# Designing a minibinder for a Flavobacteriaceae HPt domain

The site on this HPt domain-containing protein posed a problem of mixed chemistry: a binder had to cover exposed hydrophobic side chains while accommodating the glutamines and basic residues among them. All structures and outcomes here were computed, not measured.

Target sequence: MHWNTKIINPKELINISRGDDKIIYKYLLQFQELIPQRINSLKEYLKAKDRKQVRQLLHQMSPQIQFFGIEDLVKPIQQLELDYATMPIEELNKLVEIVIIKLNLAINDVNLVIKENF

Starting binder, 67 residues: MKKLTKEEKEKKIDKLLYKFSKFKSEFIKFLSSSGSSNSPDYKFAISLFVDYLKYLYDKFQEILNSP

Modelled complex:
């Protein structure tokens, strides 16, 4: 399998596939389905200043971020989880925008991996 | 094939248990935010959990059956 990725680290996905590329394909397709929806929800809850729902969306993505090995998301998500209720709104907007940018980069990686291998 | 010492087996097992503890933490975060058990997010997480358990079982067997 060819992993031409910029932000995704495929190590954990390869591990759990146990040599079956159909398992990897399943998770890539689920990423393509679910993560764009969560990005759209992040934007809407951020606009509504619903800090609690922003945190809930981050938790919903936690297993995917871990297994897709998106290291650049670790620090901004940790800060959001710690301070989401109290941080200034400008800082909240900045961190959520960083998360959205990194998630879009990960979607591009997933699209490329699917195109080149499936 | 190289034979693993008892200490090398213990280190490999500790590393696997640490990886599981990290997955457990992320899975608990998901459960705390969970919606319906029929949602695509919930089905995704359960499938991932099962595949991860199968991976861990295979790795434990490899380590324990090392000559």
């Amino acid at each position: 399998m060819h992993w031409n990725t910029k932000i995704i680290n495929p190590k954990e996905l390869i591990n759990i596939s146990r040599g079956d590329d159909k398992i990897i394909y399943k998770y890539l397709l689920q990423f393509q389905e679910l993560i764009p929806q969560r990005i759209n929800s992040l934007k809407e809850y951020l606009k509504a200043k619903d800090r609690k729902q922003v945190r809930q969306l981050l938790h919903q993505m936690s297993p995917q971020i871990q297994f897709f090995g998106i290291e650049d998301l670790v620090k901004p998500i940790q800060q959001l989880e710690l301070d989401y209720a109290t941080m200034p709104i400008e800082e909240l907007n900045k961190l959520v925008e960083i998360v959205i940018i990194k998630l879009n980069l990960a979607i591009n990686d997933v699209n490329l991996v699917i195109k080149e291998n499936f | 094939m190289k034979k693993l010492t008892k200490e090398e087996k213990e280190k490999k097992i500790d590393k696997l248990l640490y990886k599981f503890s990290k997955f457990k933490s992320e899975f608990i975060k998901f459960l705390s935010s969970s919606g319906s058990s029929n949602s695509p997010d919930y089905k995704f997480a359960i499938s991932l959990f099962v595949d991860y358990l199968k991976y861990l079982y295979d790795k434990f067997q490899e380590i324990l059956n090392s000559p």

The binder presented two helices and their connecting loop. Each candidate was built on the best design so far, the incumbent, and compared with it.

## The aromatic contacts

The first candidate, F30Y, altered a helix 1 phenylalanine lying against the target's Gln60 and Pro63. Predicted binding went up sharply, and it became the incumbent. Tyr30 stayed on Pro63, and binder Ser33 gained a hydrogen bond to target His59, though a salt bridge to target Glu12 was lost. These shifts did not clearly explain so large a gain.

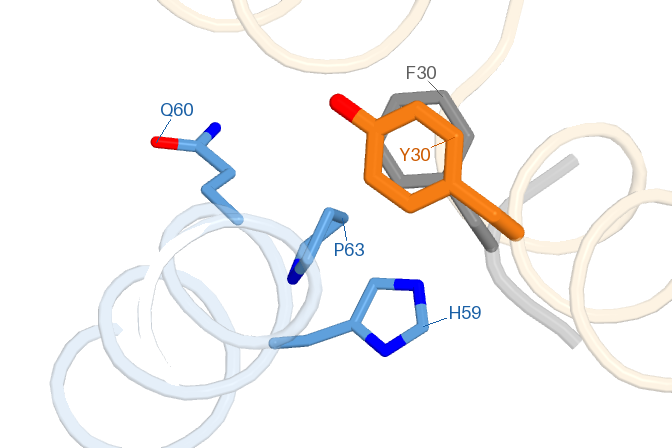
F30Y near target His59, Gln60 and Pro63, with the old binder overlaid on the new pose (old side chain gray, new orange, target blue). Here and below, any dashes link polar atoms that lie close in one sampled model; the description keeps to bonds found in a majority of the models.

F44Y added a hydroxyl to a helix 2 ring that touched the target's Tyr27, Gln30, Phe31, Leu34, Gln64 and Phe68. The change hurt predicted binding badly. Tyr44 kept only Gln30 and Leu34, suggesting that this partly hydrophobic pocket could not fit the longer, polar-tipped ring.

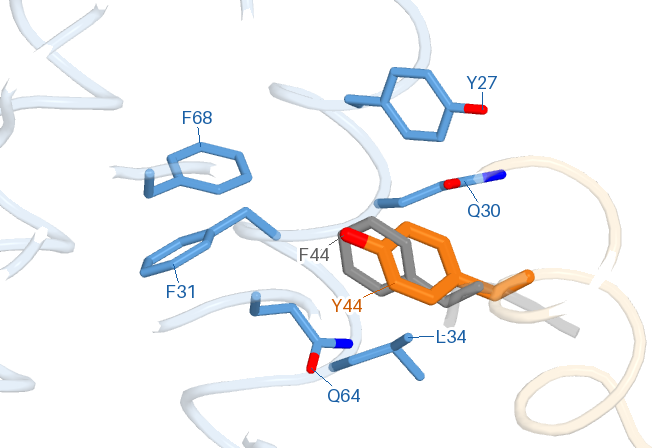
F44Y among target Tyr27, Gln30, Phe31, Leu34, Gln64 and Phe68.

In E26T+S34L+Y55F+D58L, binder Glu26 and Ser34 had grazed the target's Gln66 and His59, respectively; Tyr55 had rested on its Asn15 and Arg18, and Asp58 had paired with that arginine. For this variant, predicted binding strength shrank. Thr26 hydrogen-bonded to target Ser62 and Gln66, but Leu34 found no stable partner, Phe55 left Arg18, and Leu58 replaced the salt bridge with simple packing. Poorer pairing with Arg18 may have contributed.

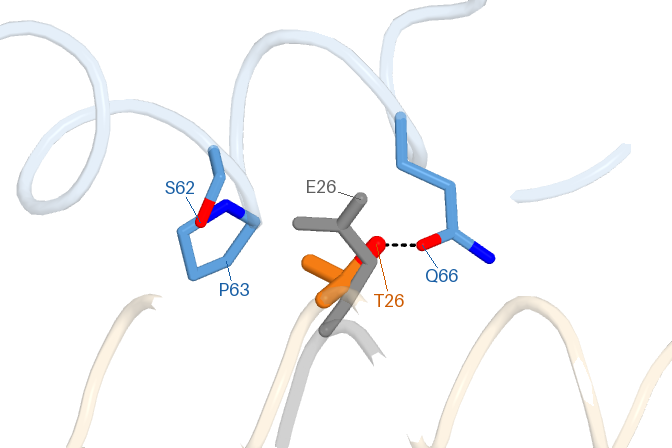
E26T by target Ser62, Pro63 and Gln66, with the old binder overlaid on the new pose.

E26Y+D41P+L48F+Y52M replaced the binder's Glu26, its Asp41 (salt-bridged to target Arg38), its Leu48 (against target Tyr27, Pro63, Gln64 and Phe67) and its Tyr52 (against target Ile16 and Phe67). In our computational screen, it was predicted to weaken binding greatly. No reliable pose emerged, so lost charge, a helix proline and crowding all remained possible causes.

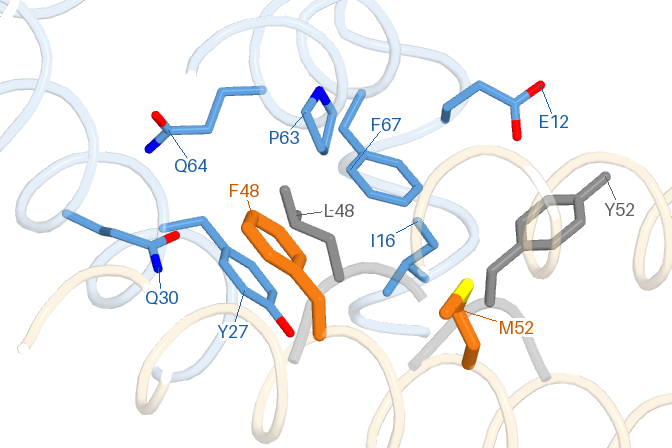
L48F and Y52M near target Ile16, Tyr27, Pro63 and Phe67.

## The loop and the start of helix 2

S34P+P40Y+F44E+S47V changed the binder's loop Ser34, its pocket residue Phe44, and Pro40 and Ser47, which touched the target's Leu34 and Tyr27, respectively. Predicted binding went down steeply, and the binder could not be placed with confidence. Burying glutamate in the pocket was plausibly costly, but was not tested alone.

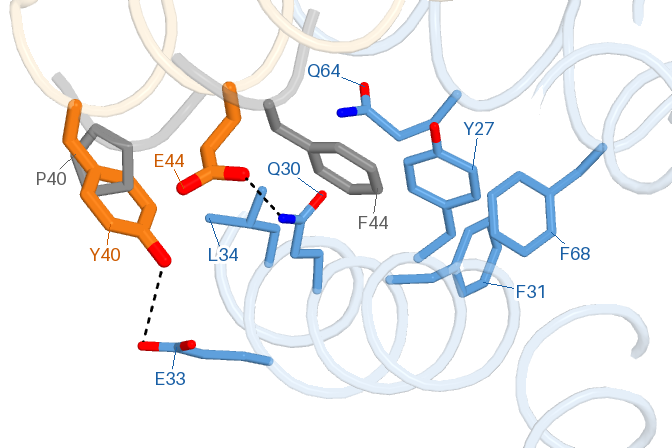
F44E and P40Y near target Tyr27, Phe31, Glu33 and Leu34.

P40A on its own replaced the binder proline resting on target Leu34. The change hurt modelled binding severely. Ala40 still reached Leu34, but binder Phe44 lost target Phe31 and Ser33 lost its hydrogen bond to His59. Proline's rigidity may have set the start of helix 2 and positioned its neighbours.

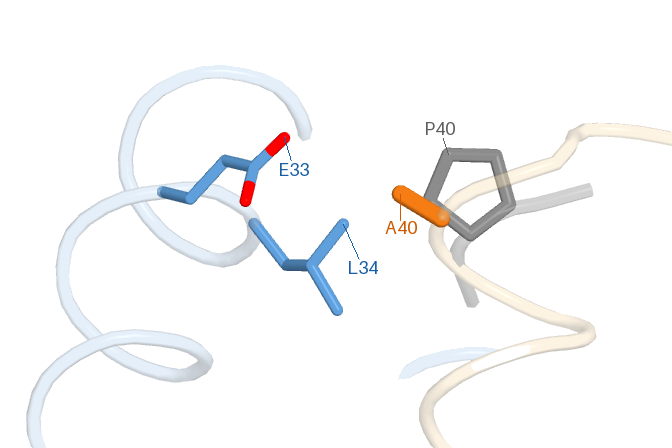
P40A beside target Glu33 and Leu34.

D41R+F49I+Y55K+D58L removed the binder acids paired with target Arg38 and Arg18, Phe49 from the target's Pro63 and Phe67, and Tyr55 from its Asn15 and Arg18. For this variant, expected binding strength shrank drastically, and no trustworthy pose was found. Added positive charge facing arginines could have been repulsive, though no single mutation could be blamed.

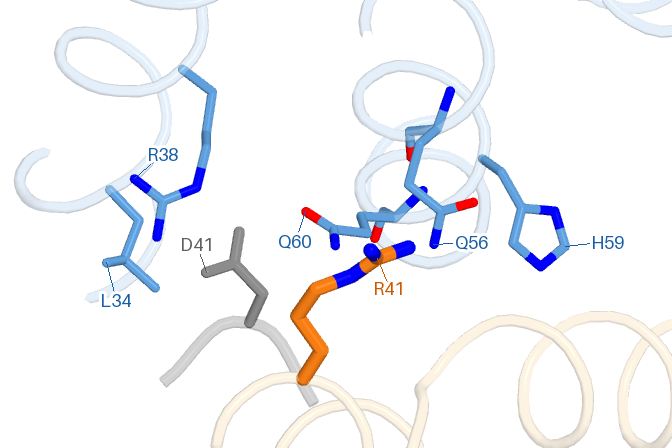
D41R near target Leu34, Arg38 and Gln60, with the variant overlaid on the earlier design's pose.

S33N altered the loop serine hydrogen-bonded to target His59. It was predicted to leave binding about unchanged and was not kept. Asn33 stayed against His59 and made a backbone hydrogen bond with target Gln56, apparently an even trade.

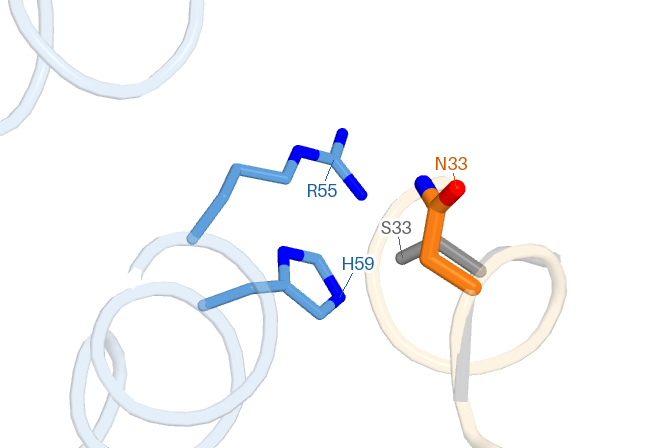
S33N near target Arg55 and His59.

D41Y replaced the binder aspartate paired with target Arg38. Predicted binding went far down. Tyr41 hydrogen-bonded to Arg38 and the target's Leu34 backbone, but the salt bridge was gone, and binder Phe44 lost target Phe31 and Phe68. The new bonds apparently could not compensate for the missing charge and added bulk.

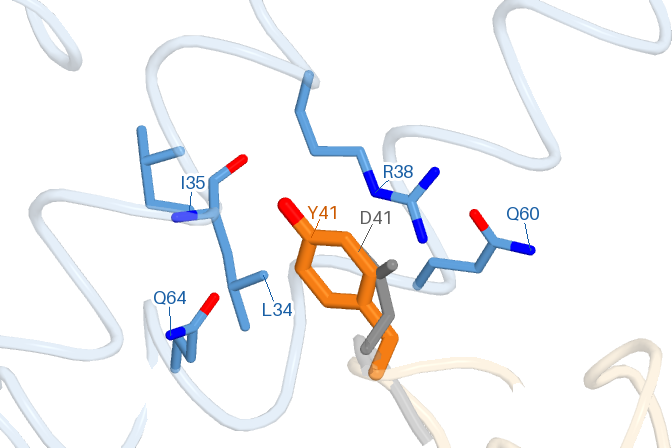
D41Y near target Leu34, Arg38, Gln60 and Gln64.

## The middle of helix 2

L48M changed the binder leucine nestled among target Tyr27, Pro63, Gln64 and Phe67. The change was roughly neutral for predicted binding, and the incumbent stayed. Met48 kept those partners and reached target Ile16, so either flexible hydrophobic chain seemed adequate.

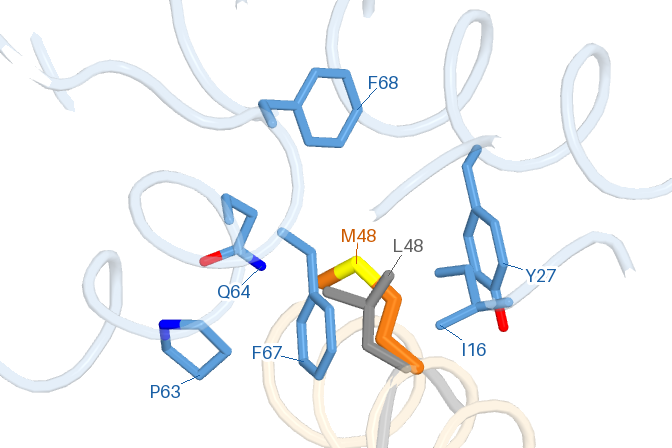
L48M among target Ile16, Tyr27, Pro63, Gln64 and Phe67.

F44L returned to the binder ring in the pocket around target Phe31 and Phe68. For this variant, predicted binding strength grew, making it the incumbent. Leu44 touched only target Tyr27, Gln30 and Gln64, but binder Asp41 now reached target Gln60, and Ser47 gained hydrogen bonds to target Lys26 and Tyr27. The smaller side chain perhaps let the helix settle closer.

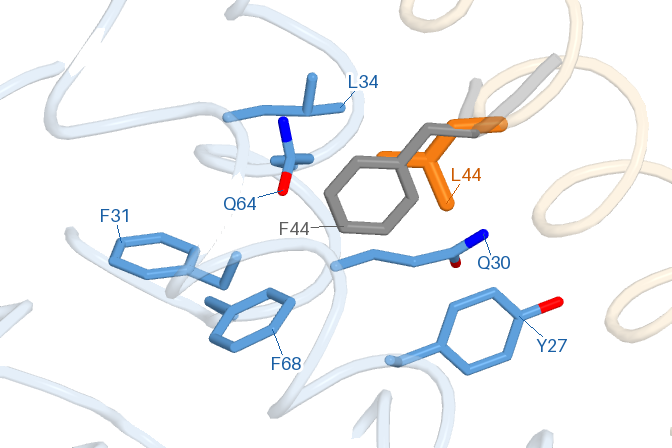
F44L among target Tyr27, Gln30, Phe31, Leu34, Gln64 and Phe68.

E26Q+G35V+L44I+F49Y changed the binder's Glu26 and Gly35, which lacked stable partners, along with Leu44 in the pocket and Phe49 on target Phe67. Our screen predicted stronger binding, and all four were carried forward. Gln26 hydrogen-bonded to target Gln66, Val35 met Gln60, Ile44 kept Gln30 and Gln64, and Tyr49 covered Pro63 as well as Phe67. Binder Ser34 and Asp41 also gained hydrogen bonds to target Gln56 and Gln60, respectively. Broader coverage probably helped, but no mutation's share was isolated.

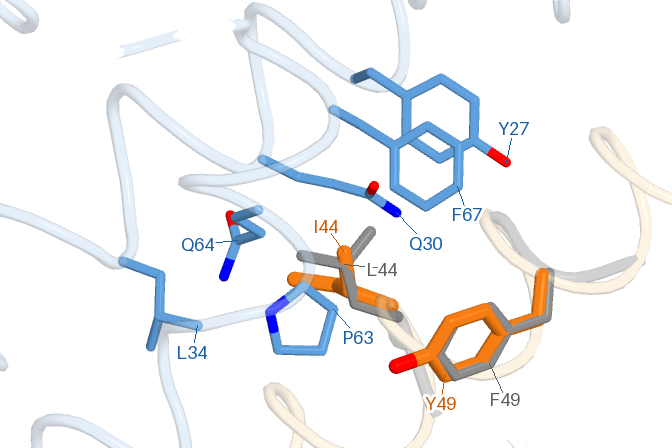
L44I and F49Y near target Gln30, Pro63, Gln64 and Phe67.

## Around the target's Gln60 and Pro63

D41N neutralised the binder aspartate that engaged target Arg38 and Gln60. Predicted binding went down. Asn41 hydrogen-bonded to Arg38 and the Gln60 backbone but could not form a salt bridge. Since size barely changed, the charge itself appeared to matter.

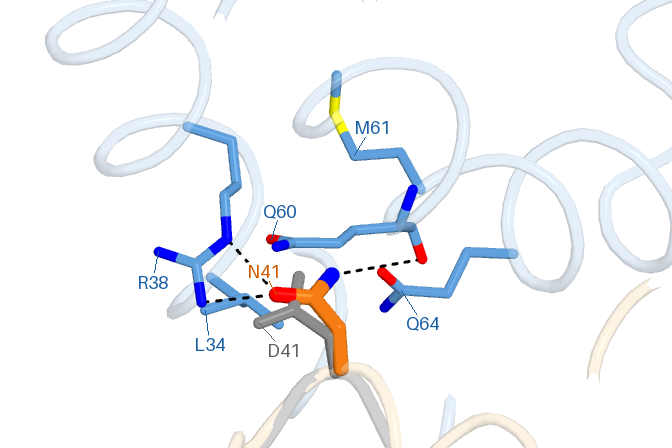
D41N near target Arg38, Gln60 and Gln64.

A45D put an acid in place of the binder alanine against target Pro63. The change hurt predicted binding greatly. Asp45 formed a salt bridge with target Arg38, but binder Asp41 lost target Gln60 and Pro40 lost Leu34. A larger, charged group in this close space probably displaced its neighbours.

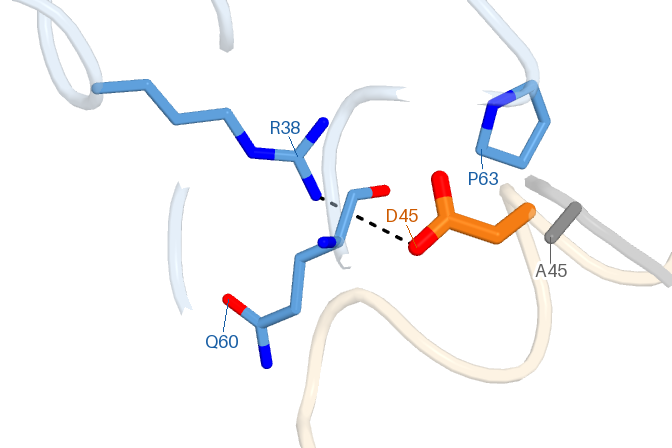
A45D near target Arg38, Gln60 and Pro63.

Q26V+A45E+D51E+Y52W changed the binder's Gln26 (bonded to target Gln66), Ala45 (on Pro63), Tyr52 (on Ile16 and Phe67) and Asp51, which touched target Ile16 and bonded to Arg18 and Tyr27. For this variant, computed binding strength shrank greatly. Val26 lay against target Ser62, Pro63 and Gln66, Glu45 hydrogen-bonded to Gln30 and Gln64, and Trp52 kept the tyrosine's partners. Glu51, however, only brushed Ile16 and Tyr27. Losing Asp51's network and placing an acid at position 45 were both plausible costs.

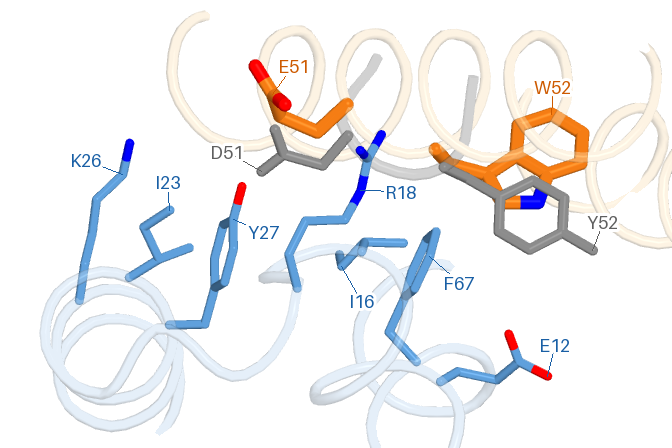
D51E and Y52W near target Ile16, Arg18, Tyr27 and Phe67.

Y30S removed the binder ring that covered target Pro63 and, in this incumbent, hydrogen-bonded to the Gln60 backbone. It was predicted to weaken binding. Ser30 still touched Pro63 but lost that bond, and binder Gln26, Ser34 and Val35 lost their contacts. With phenylalanine also inferior earlier, both tyrosine's reach and its hydroxyl seemed useful.

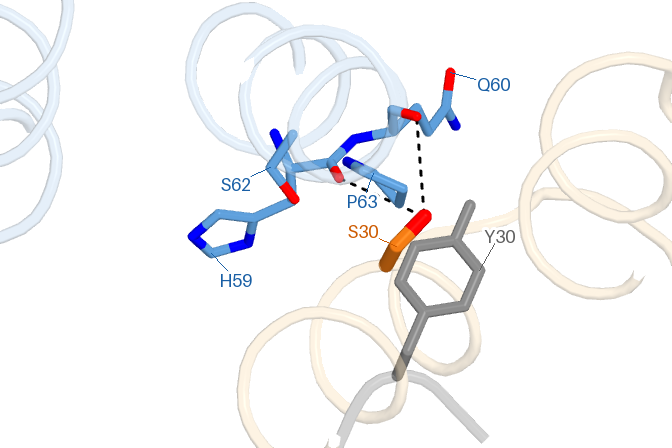
Y30S near target His59, Gln60, Ser62 and Pro63.

## The flank toward the target's Lys26 and Glu12

T5S+I44T+S47D+Y52K changed the binder's Thr5, which had no steady partner, Ile44 (on target Gln30 and Gln64), Ser47 (bonded to Lys26 and Tyr27) and Tyr52 (on Ile16 and Phe67). Predicted binding stayed about level, and the incumbent remained. Thr44 hydrogen-bonded to target Gln30, while Asp47 and Lys52 formed salt bridges with target Lys26 and Glu12, respectively. Lost hydrogen bonds to target His59 and Gln60 may have offset these gains.

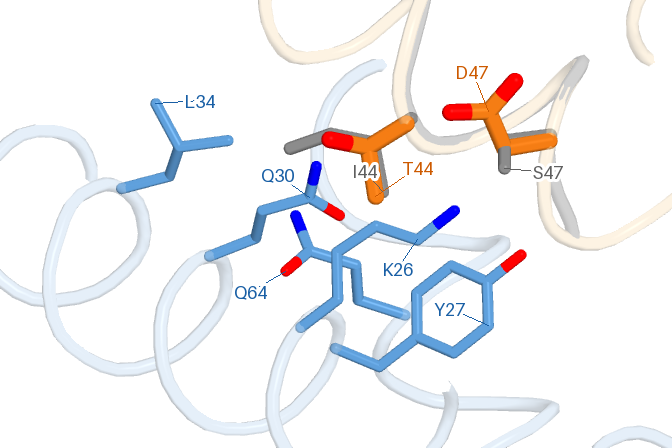
I44T and S47D near target Lys26, Tyr27, Gln30 and Gln64.

## What the target wants from a binder

The best design was E26Q+F30Y+G35V+F44I+F49Y, with a confidently modelled interface and far better predicted binding than the start.

Final sequence: MKKLTKEEKEKKIDKLLYKFSKFKSQFIKYLSSSVSSNSPDYKIAISLYVDYLKYLYDKFQEILNSP

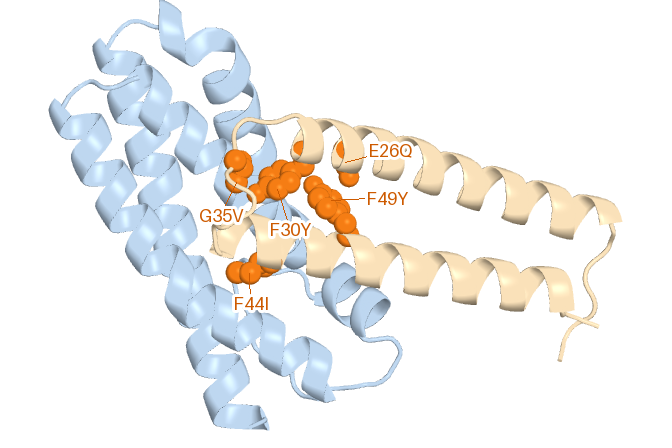
The final complex, with the target pale blue, the binder pale orange and side chains differing from the start as orange spheres.

The predictions favored tyrosine at binder position 30, over the target's Pro63 and Gln60, proline at 40 against its Leu34, and aspartate at 41 facing its Arg38. They favored a medium aliphatic residue at 44, alanine at 45, and leucine or methionine at 48 between the target's Tyr27 and Phe67.

Support was less direct for binder Gln26, Val35 and Tyr49, which arrived together, and for Asp51, which bonded to target Arg18 and Tyr27 but was never mutated alone. Binder Ser33 tolerated asparagine, and positions 47 and 52 accepted charges complementary to the target within one combined candidate.

The predictions argued against tyrosine at 44, an acid at 45, and giving up the proline at 40 or the charge at 41. New hydrogen bonds or salt bridges were a poor guide when neighbouring contacts were lost along the way.